Q: What surface does this minibinder cover on its target, a DUF1474 family protein?

A: A helical face rich in aspartate and glutamate, with aromatic and aliphatic side chains among them. Every structure and binding outcome here is predicted, and none is measured.

Q: The target sequence is: MNREIKDLFSDLKLLKDSFEDLKDSNGWHFDELYPYEPNHVLNKDELIGEGFSYHERRIHNNQMFDLFHLYIEQFDNIIEKFYEIEKASSENFGEESDDAKNSIKVAE

The 68-residue binder starts as: RKKMSKESIARLLVNLAIAKGGPESDIEALRKSPDMSLEELKELQKKIAEKQGPDFLYQYNFLMRPLD

Here is the predicted structure of the unmutated complex.
Amino acid sequence: MNREIKDLFSDLKLLKDSFEDLKDSNGWHFDELYPYEPNHVLNKDELIGEGFSYHERRIHNNQMFDLFHLYIEQFDNIIEKFYEIEKASSENFGEESDDAKNSIKVAE
Amino acid sequence: RKKMSKESIARLLVNLAIAKGGPESDIEALRKSPDMSLEELKELQKKIAEKQGPDFLYQYNFLMRPLD
């Protein structure tokens, strides 16, 4: 029981590393994709460049979504395993209580 | 812009391959990518892109940019 919980915390920590990787990757690429200050007025060449980058920005956003989706699914799996441990603990606690009762009866 | 380790990039590449439903052979090859040279990584990505198309090659190159 305690070991299973420790293994799940290890899995959760690795998943946090994956979210941190994704956050860092997004921050890195945001600087590439949006290099201008917010109030920067684009000149003609910059406007044309932004039009050509539309497909790239869409692919990047889909990539971010796909990875978020995978990580949320992994998070759900970890939560499900915690529920299974909680359920197993309740069932084992009941069985241990019954065994203790039976032992007392036999001793008499 | 060297905030990202090779290990972080490798994890992203593996996870992208998983999210896209890639074959286990590609996923396993990517798990070994932290030990690869940049040239070996480029060759691996070309092989994967031949199977999955140019959008995947672009996505993998995009994730790799912090290693430049």
């Amino acid at each position: 029981m305690n070991r299973e919980i420790k293994d799940l915390f290890s899995d959760l920590k690795l998943l946090k590393d994956s979210f941190e990787d994704l956050k860092d990757s997004n921050g890195w690429h945001f600087d590439e994709l949006y290099p201008y200050e917010p109030n920067h007025v684009l000149n003609k060449d910059e406007l044309i460049g932004e039009g050509f980058s539309y497909h790239e920005r869409r692919i990047h956003n889909n990539q971010m979504f796909d990875l978020f989706h995978l990580y949320i699914e992994q998070f759900d799996n970890i939560i499900e395993k915690f529920y299974e441990i909680e359920k197993a603990s309740s069932e084992n606690f009941g069985e241990e209580s019954d065994d203790a009762k039976n032992s007392i009866k036999v001793a008499e | 812009r060297k905030k990202m380790s090779k290990e972080s990039i490798a994890r992203l590449l593996v996870n992208l391959a998983i999210a896209k439903g890639g074959p286990e052979s590609d996923i396993e090859a990517l798990r070994k990518s932290p030990d690869m040279s940049l040239e070996e990584l480029k060759e691996l990505q070309k092989k994967i892109a031949e199977k999955q198309g140019p959008d995947f090659l672009y996505q993998y190159n995009f994730l790799m940019r912090p290693l430049d």

How do they fit together?

A: The binder's opening loop lies by the target's Trp28 and Asp31. Its helix 1 runs from target Asp21 across to Asp66, Leu70 and Tyr71, while its helix 4 meets Glu32, Glu56, Ile59 and Gln63. Each mutant is made from, and compared with, the best binder so far, called the working design.

Q: Would serine 8 to arginine, leucine 12 to histidine and phenylalanine 62 to histidine be worth keeping together?

A: No, predicted binding declines. In helix 1, Arg8 forms salt bridges with target Asp21 and Asp24, and His12 adds a hydrogen bond to Ser25. In helix 4, however, position 62 leaves target His29, Leu33, Glu56 and His60 for Trp28 and Glu32. The new polar contacts may not repay the loss of hydrophobic side chains.

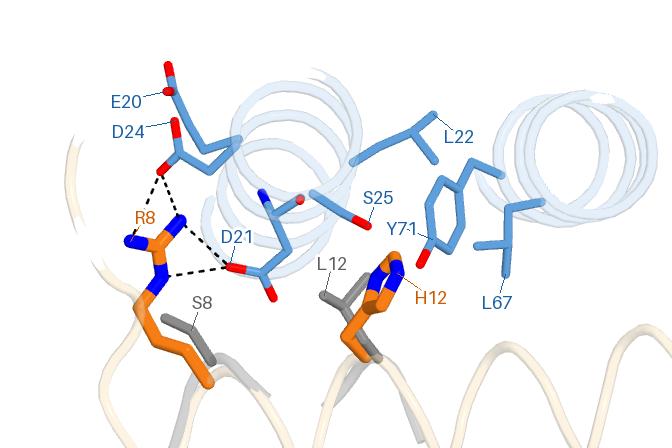
Leucine 12 to histidine and serine 8 to arginine near target Asp21, Asp24 and Ser25, with old side chains gray, new ones orange and target residues blue. The close-ups each come from a single predicted structure, whose polar contacts are dashed; some don't hold up in repeat predictions, and the text doesn't count them.

Q: How do arginine 11 to valine, leucine 16 to alanine and arginine 65 to tyrosine affect the thermodynamic favourability of binding?

A: It drops sharply in the prediction, and the binder cannot be placed reliably. Arg11 normally pairs with target Asp21, Leu16 touches Gln63, and Arg65 in helix 4 pairs with Glu32 and Glu56. Removing positive charges from an acidic interface is a plausible cause.

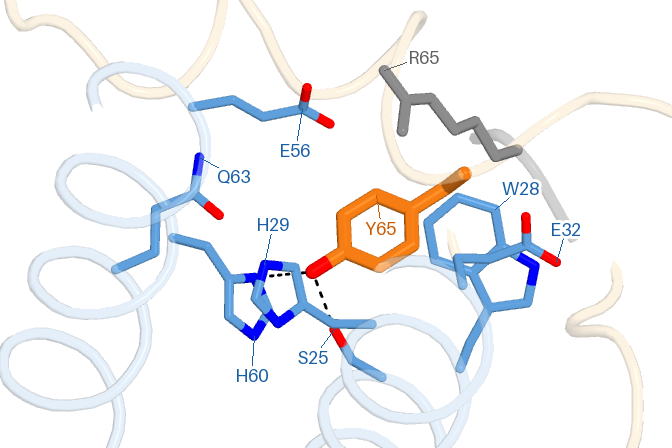
Arginine 65 to tyrosine near target Glu32 and Glu56.

Q: Is binding stronger or weaker with glutamine 59 to asparagine?

A: Neither; it is predicted to be about equal, so glutamine stays. The shorter amide in helix 4 still touches target Gln63, but loses its backbone hydrogen bond with that residue and its contact with Ile59. Binder Tyr58 also loses its hydrogen bond to Glu56, suggesting that these interactions are dispensable.

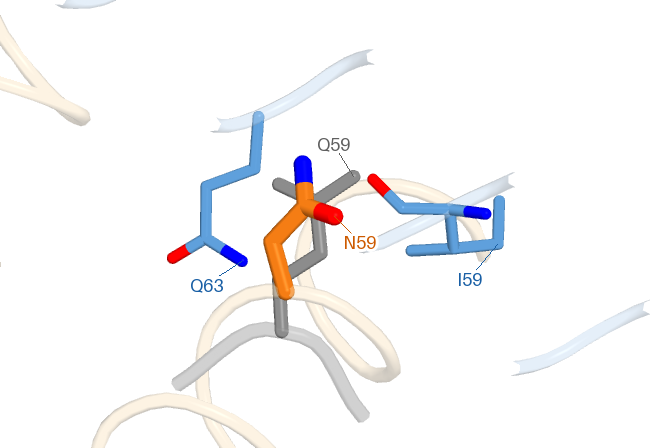
Glutamine 59 to asparagine beside target Ile59 and Gln63.

Q: Is methionine 4 to phenylalanine worth adopting?

A: No, modelled binding weakens. This loop methionine rests against target Asp21, Asp24 and Ser25, whereas the ring misses Asp21. Binder Tyr58 also parts from Glu56. A flexible side chain may follow this surface better.

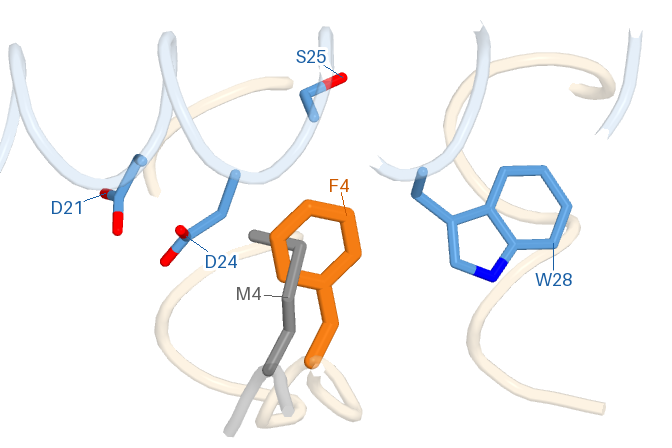
Methionine 4 to phenylalanine near target Asp21, Asp24 and Ser25.

Q: What happens to favourability with serine 8 to isoleucine, arginine 11 to tryptophan and leucine 16 to phenylalanine?

A: Computed favourability falls steeply, with no trustworthy bound arrangement. Helix 1 gives up the groups that form a hydrogen bond and a salt bridge with target Asp21, and gains bulk where it meets Gln63. Either change could contribute.

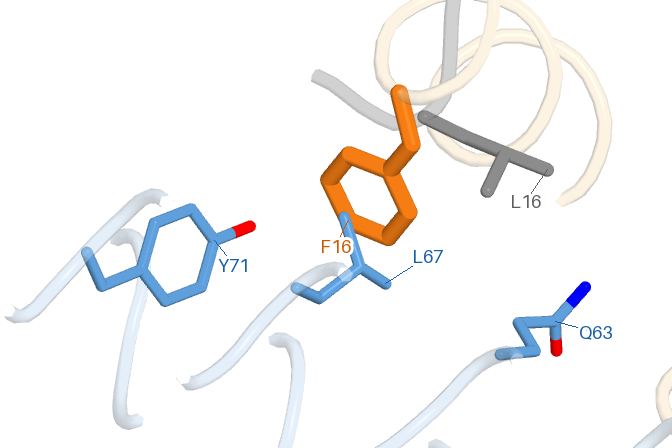
Leucine 16 to phenylalanine, overlaid on the working design's pose, near target Gln63, Leu67 and Tyr71.

Q: Stronger or weaker for asparagine 15 to valine?

A: Far weaker, by prediction. Asn15 in helix 1 lies against target Leu70 and Tyr71 and hydrogen-bonds to the tyrosine. The mutant's placement is uncertain, but valine's branched, nonpolar side chain cannot make that bond, which may explain the loss.

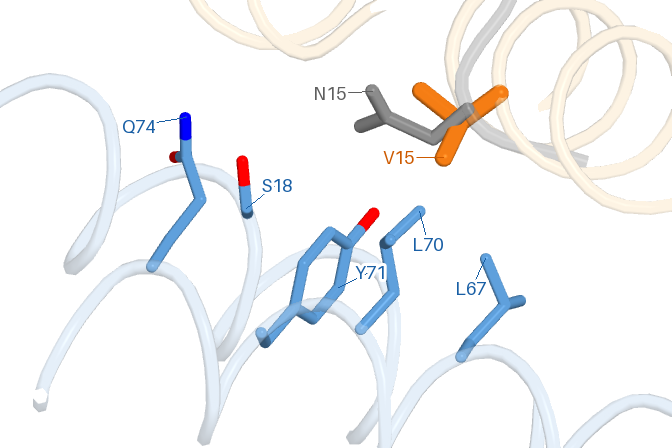
Asparagine 15 to valine near target Ser18, Leu70 and Tyr71.

Q: Would arginine 11 to glutamine, leucine 12 to alanine and lysine 20 to arginine earn a place?

A: No, expected binding declines greatly, and no dependable complex emerges. Position 20, the helix 1 partner of target Asp66, keeps its charge. Losing the charge facing Asp21 and the leucine against Leu22 seems likelier to matter, though the effects are not separated.

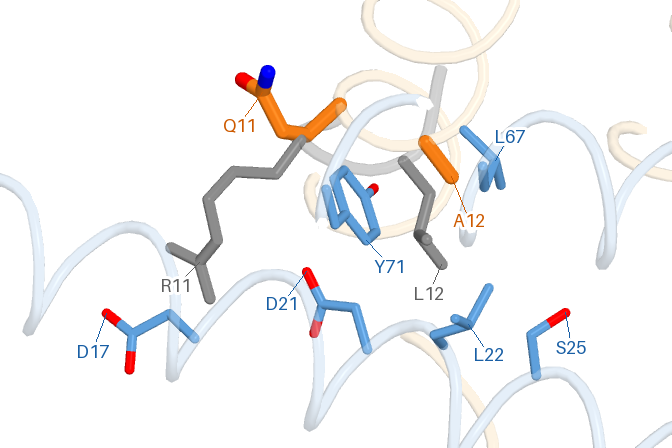
Leucine 12 to alanine and arginine 11 to glutamine near target Asp21 and Leu22.

Q: How does proline 66 to arginine affect favourability?

A: It goes up greatly in the prediction, and this becomes the working design. Like proline, arginine at this end of helix 4 touches target Trp28, but it adds a salt bridge with Glu32. The binder's loop also engages Trp28 through Lys2 and Met4. These gains apparently outweigh binder Ala19 leaving Asp66 and Leu70.

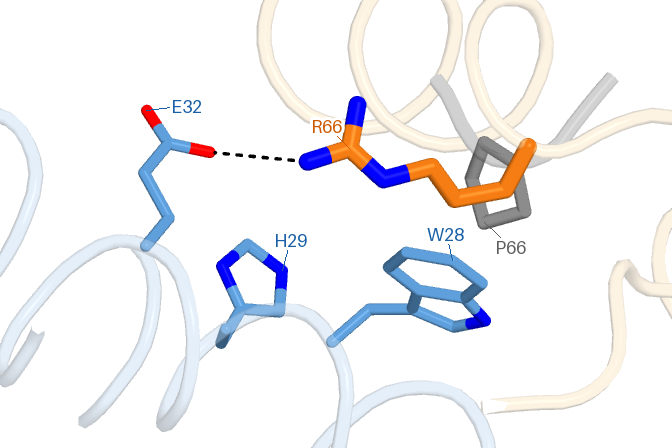
Proline 66 to arginine beside target Trp28, His29 and Glu32.

Q: Does lysine 2 to methionine make binding stronger or weaker?

A: Weaker, as modelled. The loop's backbone hydrogen bond to target Trp28 survives, so the contacts do not explain it. Lysine's charge may help at a distance.

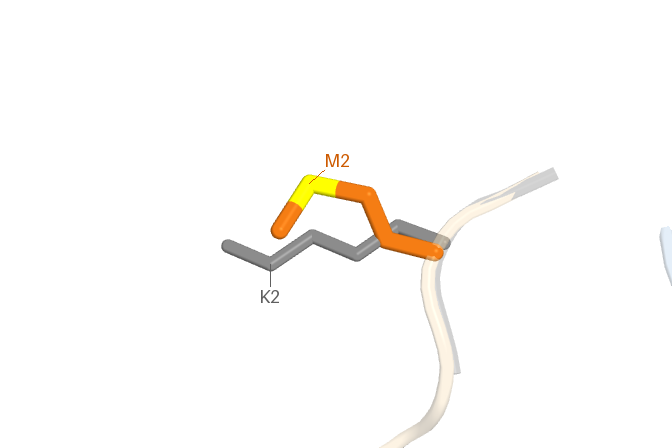
Lysine 2 to methionine, with no target residue near enough to draw.

Q: Are lysine 20 to arginine, glutamine 59 to asparagine and arginine 66 to histidine worth keeping?

A: Yes, predicted binding improves, and all three enter the working design. Arg20 preserves the salt bridge with target Asp66. Position 59, which hydrogen-bonds to target Ser25 in the preceding design, switches to Gln63. His66 lies against Trp28 and Glu32, replacing the salt bridge with a hydrogen bond. Binder Lys3 now reaches Trp28, and Ala19 regains Asp66 and Leu70. This mutant alone cannot apportion the credit.

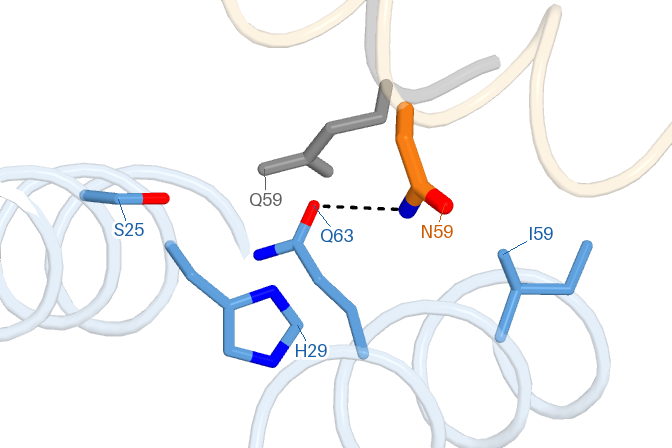
Glutamine 59 to asparagine near target Ser25, His29, Ile59 and Gln63.

Q: What does tyrosine 58 to glutamate do to favourability?

A: It is predicted to go down. Tyr58 in helix 4 rests on target Glu56 and Ile59. Glutamate keeps the Ile59 contact but brings a negative charge close to Glu56, probably causing repulsion.

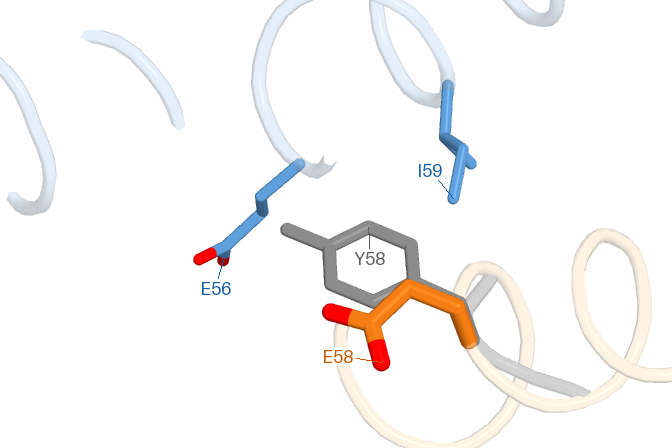
Tyrosine 58 to glutamate beside target Glu56 and Ile59.

Q: Stronger or weaker with serine 8 to threonine, leucine 16 to isoleucine and aspartate 55 to phenylalanine?

A: Much weaker in the prediction. Ile16 still meets target Gln63 and Leu67, and Phe55 in helix 4 still meets Ile59. However, position 8 loses its hydrogen bond to Asp21, binder Leu12 leaves Leu22, and Asn15 loses the bond it makes to target Ser18 in the working design. Branching next to the backbone may unsettle helix 1.

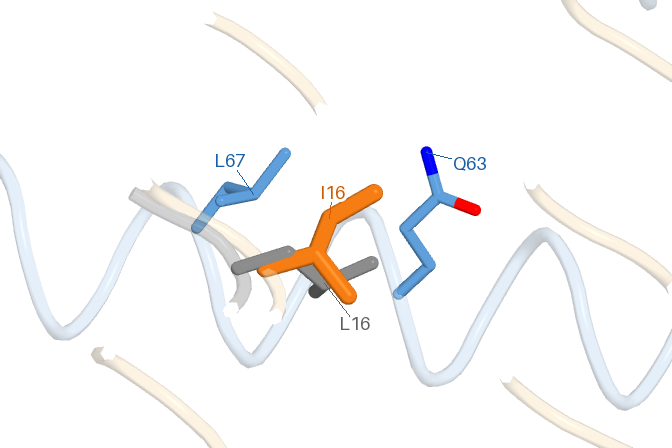
Leucine 16 to isoleucine beside target Gln63 and Leu67.

Q: Would arginine 11 to tyrosine be worth adopting?

A: No, computed binding declines sharply. Tyrosine only grazes target Asp21, where arginine forms a salt bridge, and binder Asn15 again loses its bond to Ser18. This single mutation points to a need for positive charge, consistent with the earlier replacements of Arg11.

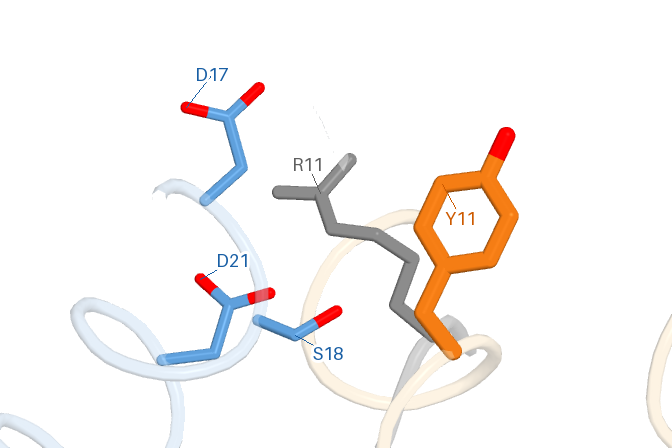
Arginine 11 to tyrosine near target Asp17, Ser18 and Asp21.

Q: How does favourability respond to leucine 12 to phenylalanine?

A: Modelled favourability falls a long way. The ring keeps target Asp21 and Leu22 and also reaches Ser25, Gln63 and Leu67, yet binder Met4 leaves Trp28 and Asn15 leaves Leu70. The extra bulk may displace its neighbours, so touching more of the target need not mean fitting better.

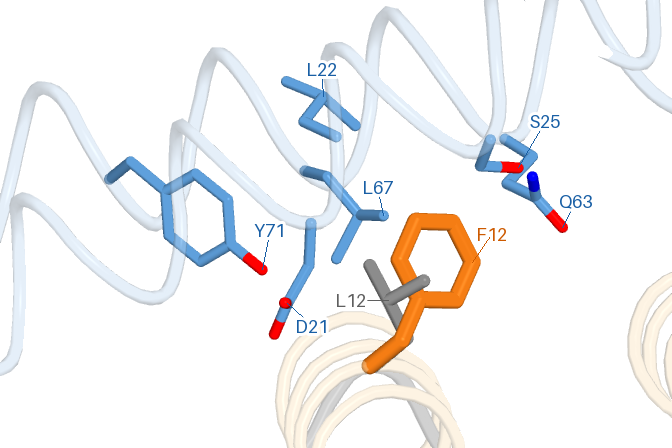
Leucine 12 to phenylalanine among target Asp21, Leu22, Ser25, Gln63 and Leu67.

Q: Which word fits leucine 12 to asparagine, isoleucine 18 to phenylalanine and histidine 66 to phenylalanine: stronger or weaker?

A: Weaker, by a large predicted margin. Asn12 loses target Leu22 and hardly reaches anything else. Phe18 in helix 1 retains Leu70, while Phe66 stays against Trp28 and Glu32 without the hydrogen bond. Poor filling at position 12 and lost polarity at 66 could both contribute.

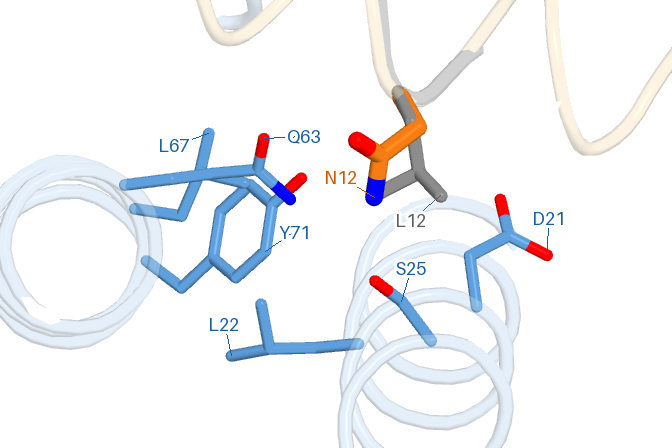
Leucine 12 to asparagine near target Asp21, Leu22, Gln63 and Leu67.

Q: Should arginine 1 to asparagine, tyrosine 58 to phenylalanine and phenylalanine 62 to threonine be kept?

A: No, expected binding declines greatly. In the loop, the salt bridge with target Asp31 becomes a hydrogen bond. Thr62 only skims the surface, whereas Phe62 rests on Trp28, His29 and Glu32. Position 58 moves from Glu56 and Ile59 to His60, Gln63, Met64 and Leu67, and binder Asn59 loses Gln63, suggesting that helix 4 shifts.

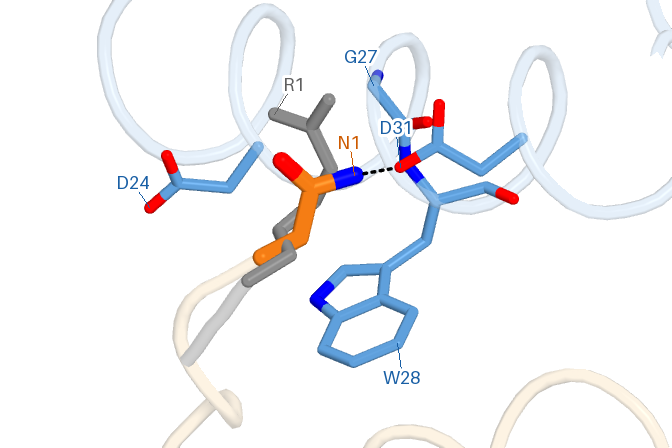
Arginine 1 to asparagine near target Gly27, Trp28 and Asp31.

Q: How does histidine 66 to arginine affect favourability?

A: It goes down in the prediction, so histidine stays. Arginine restores the salt bridge with target Glu32 and keeps Trp28, but lacks histidine's close packing against Glu32. In this background, a compact hydrogen-bonding ring seems to count for more than charge.

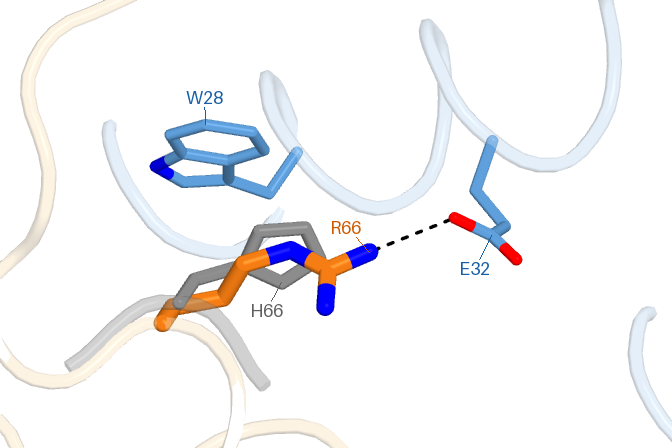
Histidine 66 to arginine beside target Trp28 and Glu32.

Q: Which design comes out best overall?

A: The one carrying lysine 20 to arginine, glutamine 59 to asparagine and proline 66 to histidine. It is predicted to bind far better than the start, with a confidently modelled interface.

Its sequence is: RKKMSKESIARLLVNLAIARGGPESDIEALRKSPDMSLEELKELQKKIAEKQGPDFLYNYNFLMRHLD

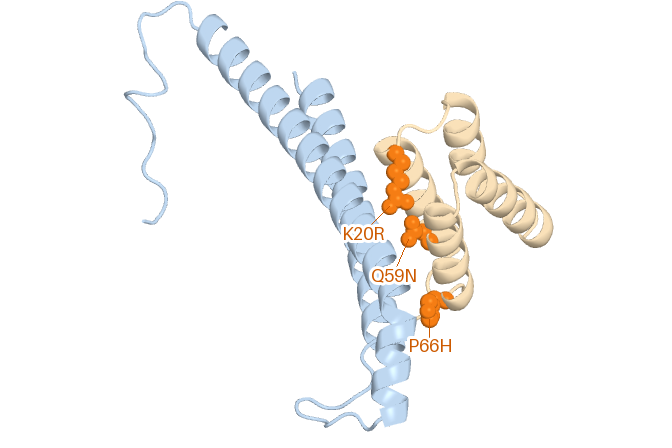
The whole final complex, with the target pale blue, the binder pale orange and side chains that differ from the start as orange spheres.

Q: What does this target want from a binder?

A: The predictions favour positive charges facing its acids: binder Arg11 at Asp21 most clearly, alongside Arg1 at Asp31, Arg20 at Asp66 and Arg65 at Glu32. In helix 1 they favour a medium-sized hydrophobic leucine at 12, a hydrogen-bonding asparagine at 15 and, less certainly, serine at 8 and leucine at 16. Around target Trp28 and Glu32 they favour a polar side chain at 66, preferably histidine, with Lys2 and flexible Met4 in the loop and probably a hydrophobic ring at 62.

They disfavour a negative charge at binder position 58, uncharged replacements at 11, valine at 15, and a bulkier, smaller or more polar residue at 12, though only the bulkier case appears as a lone mutation.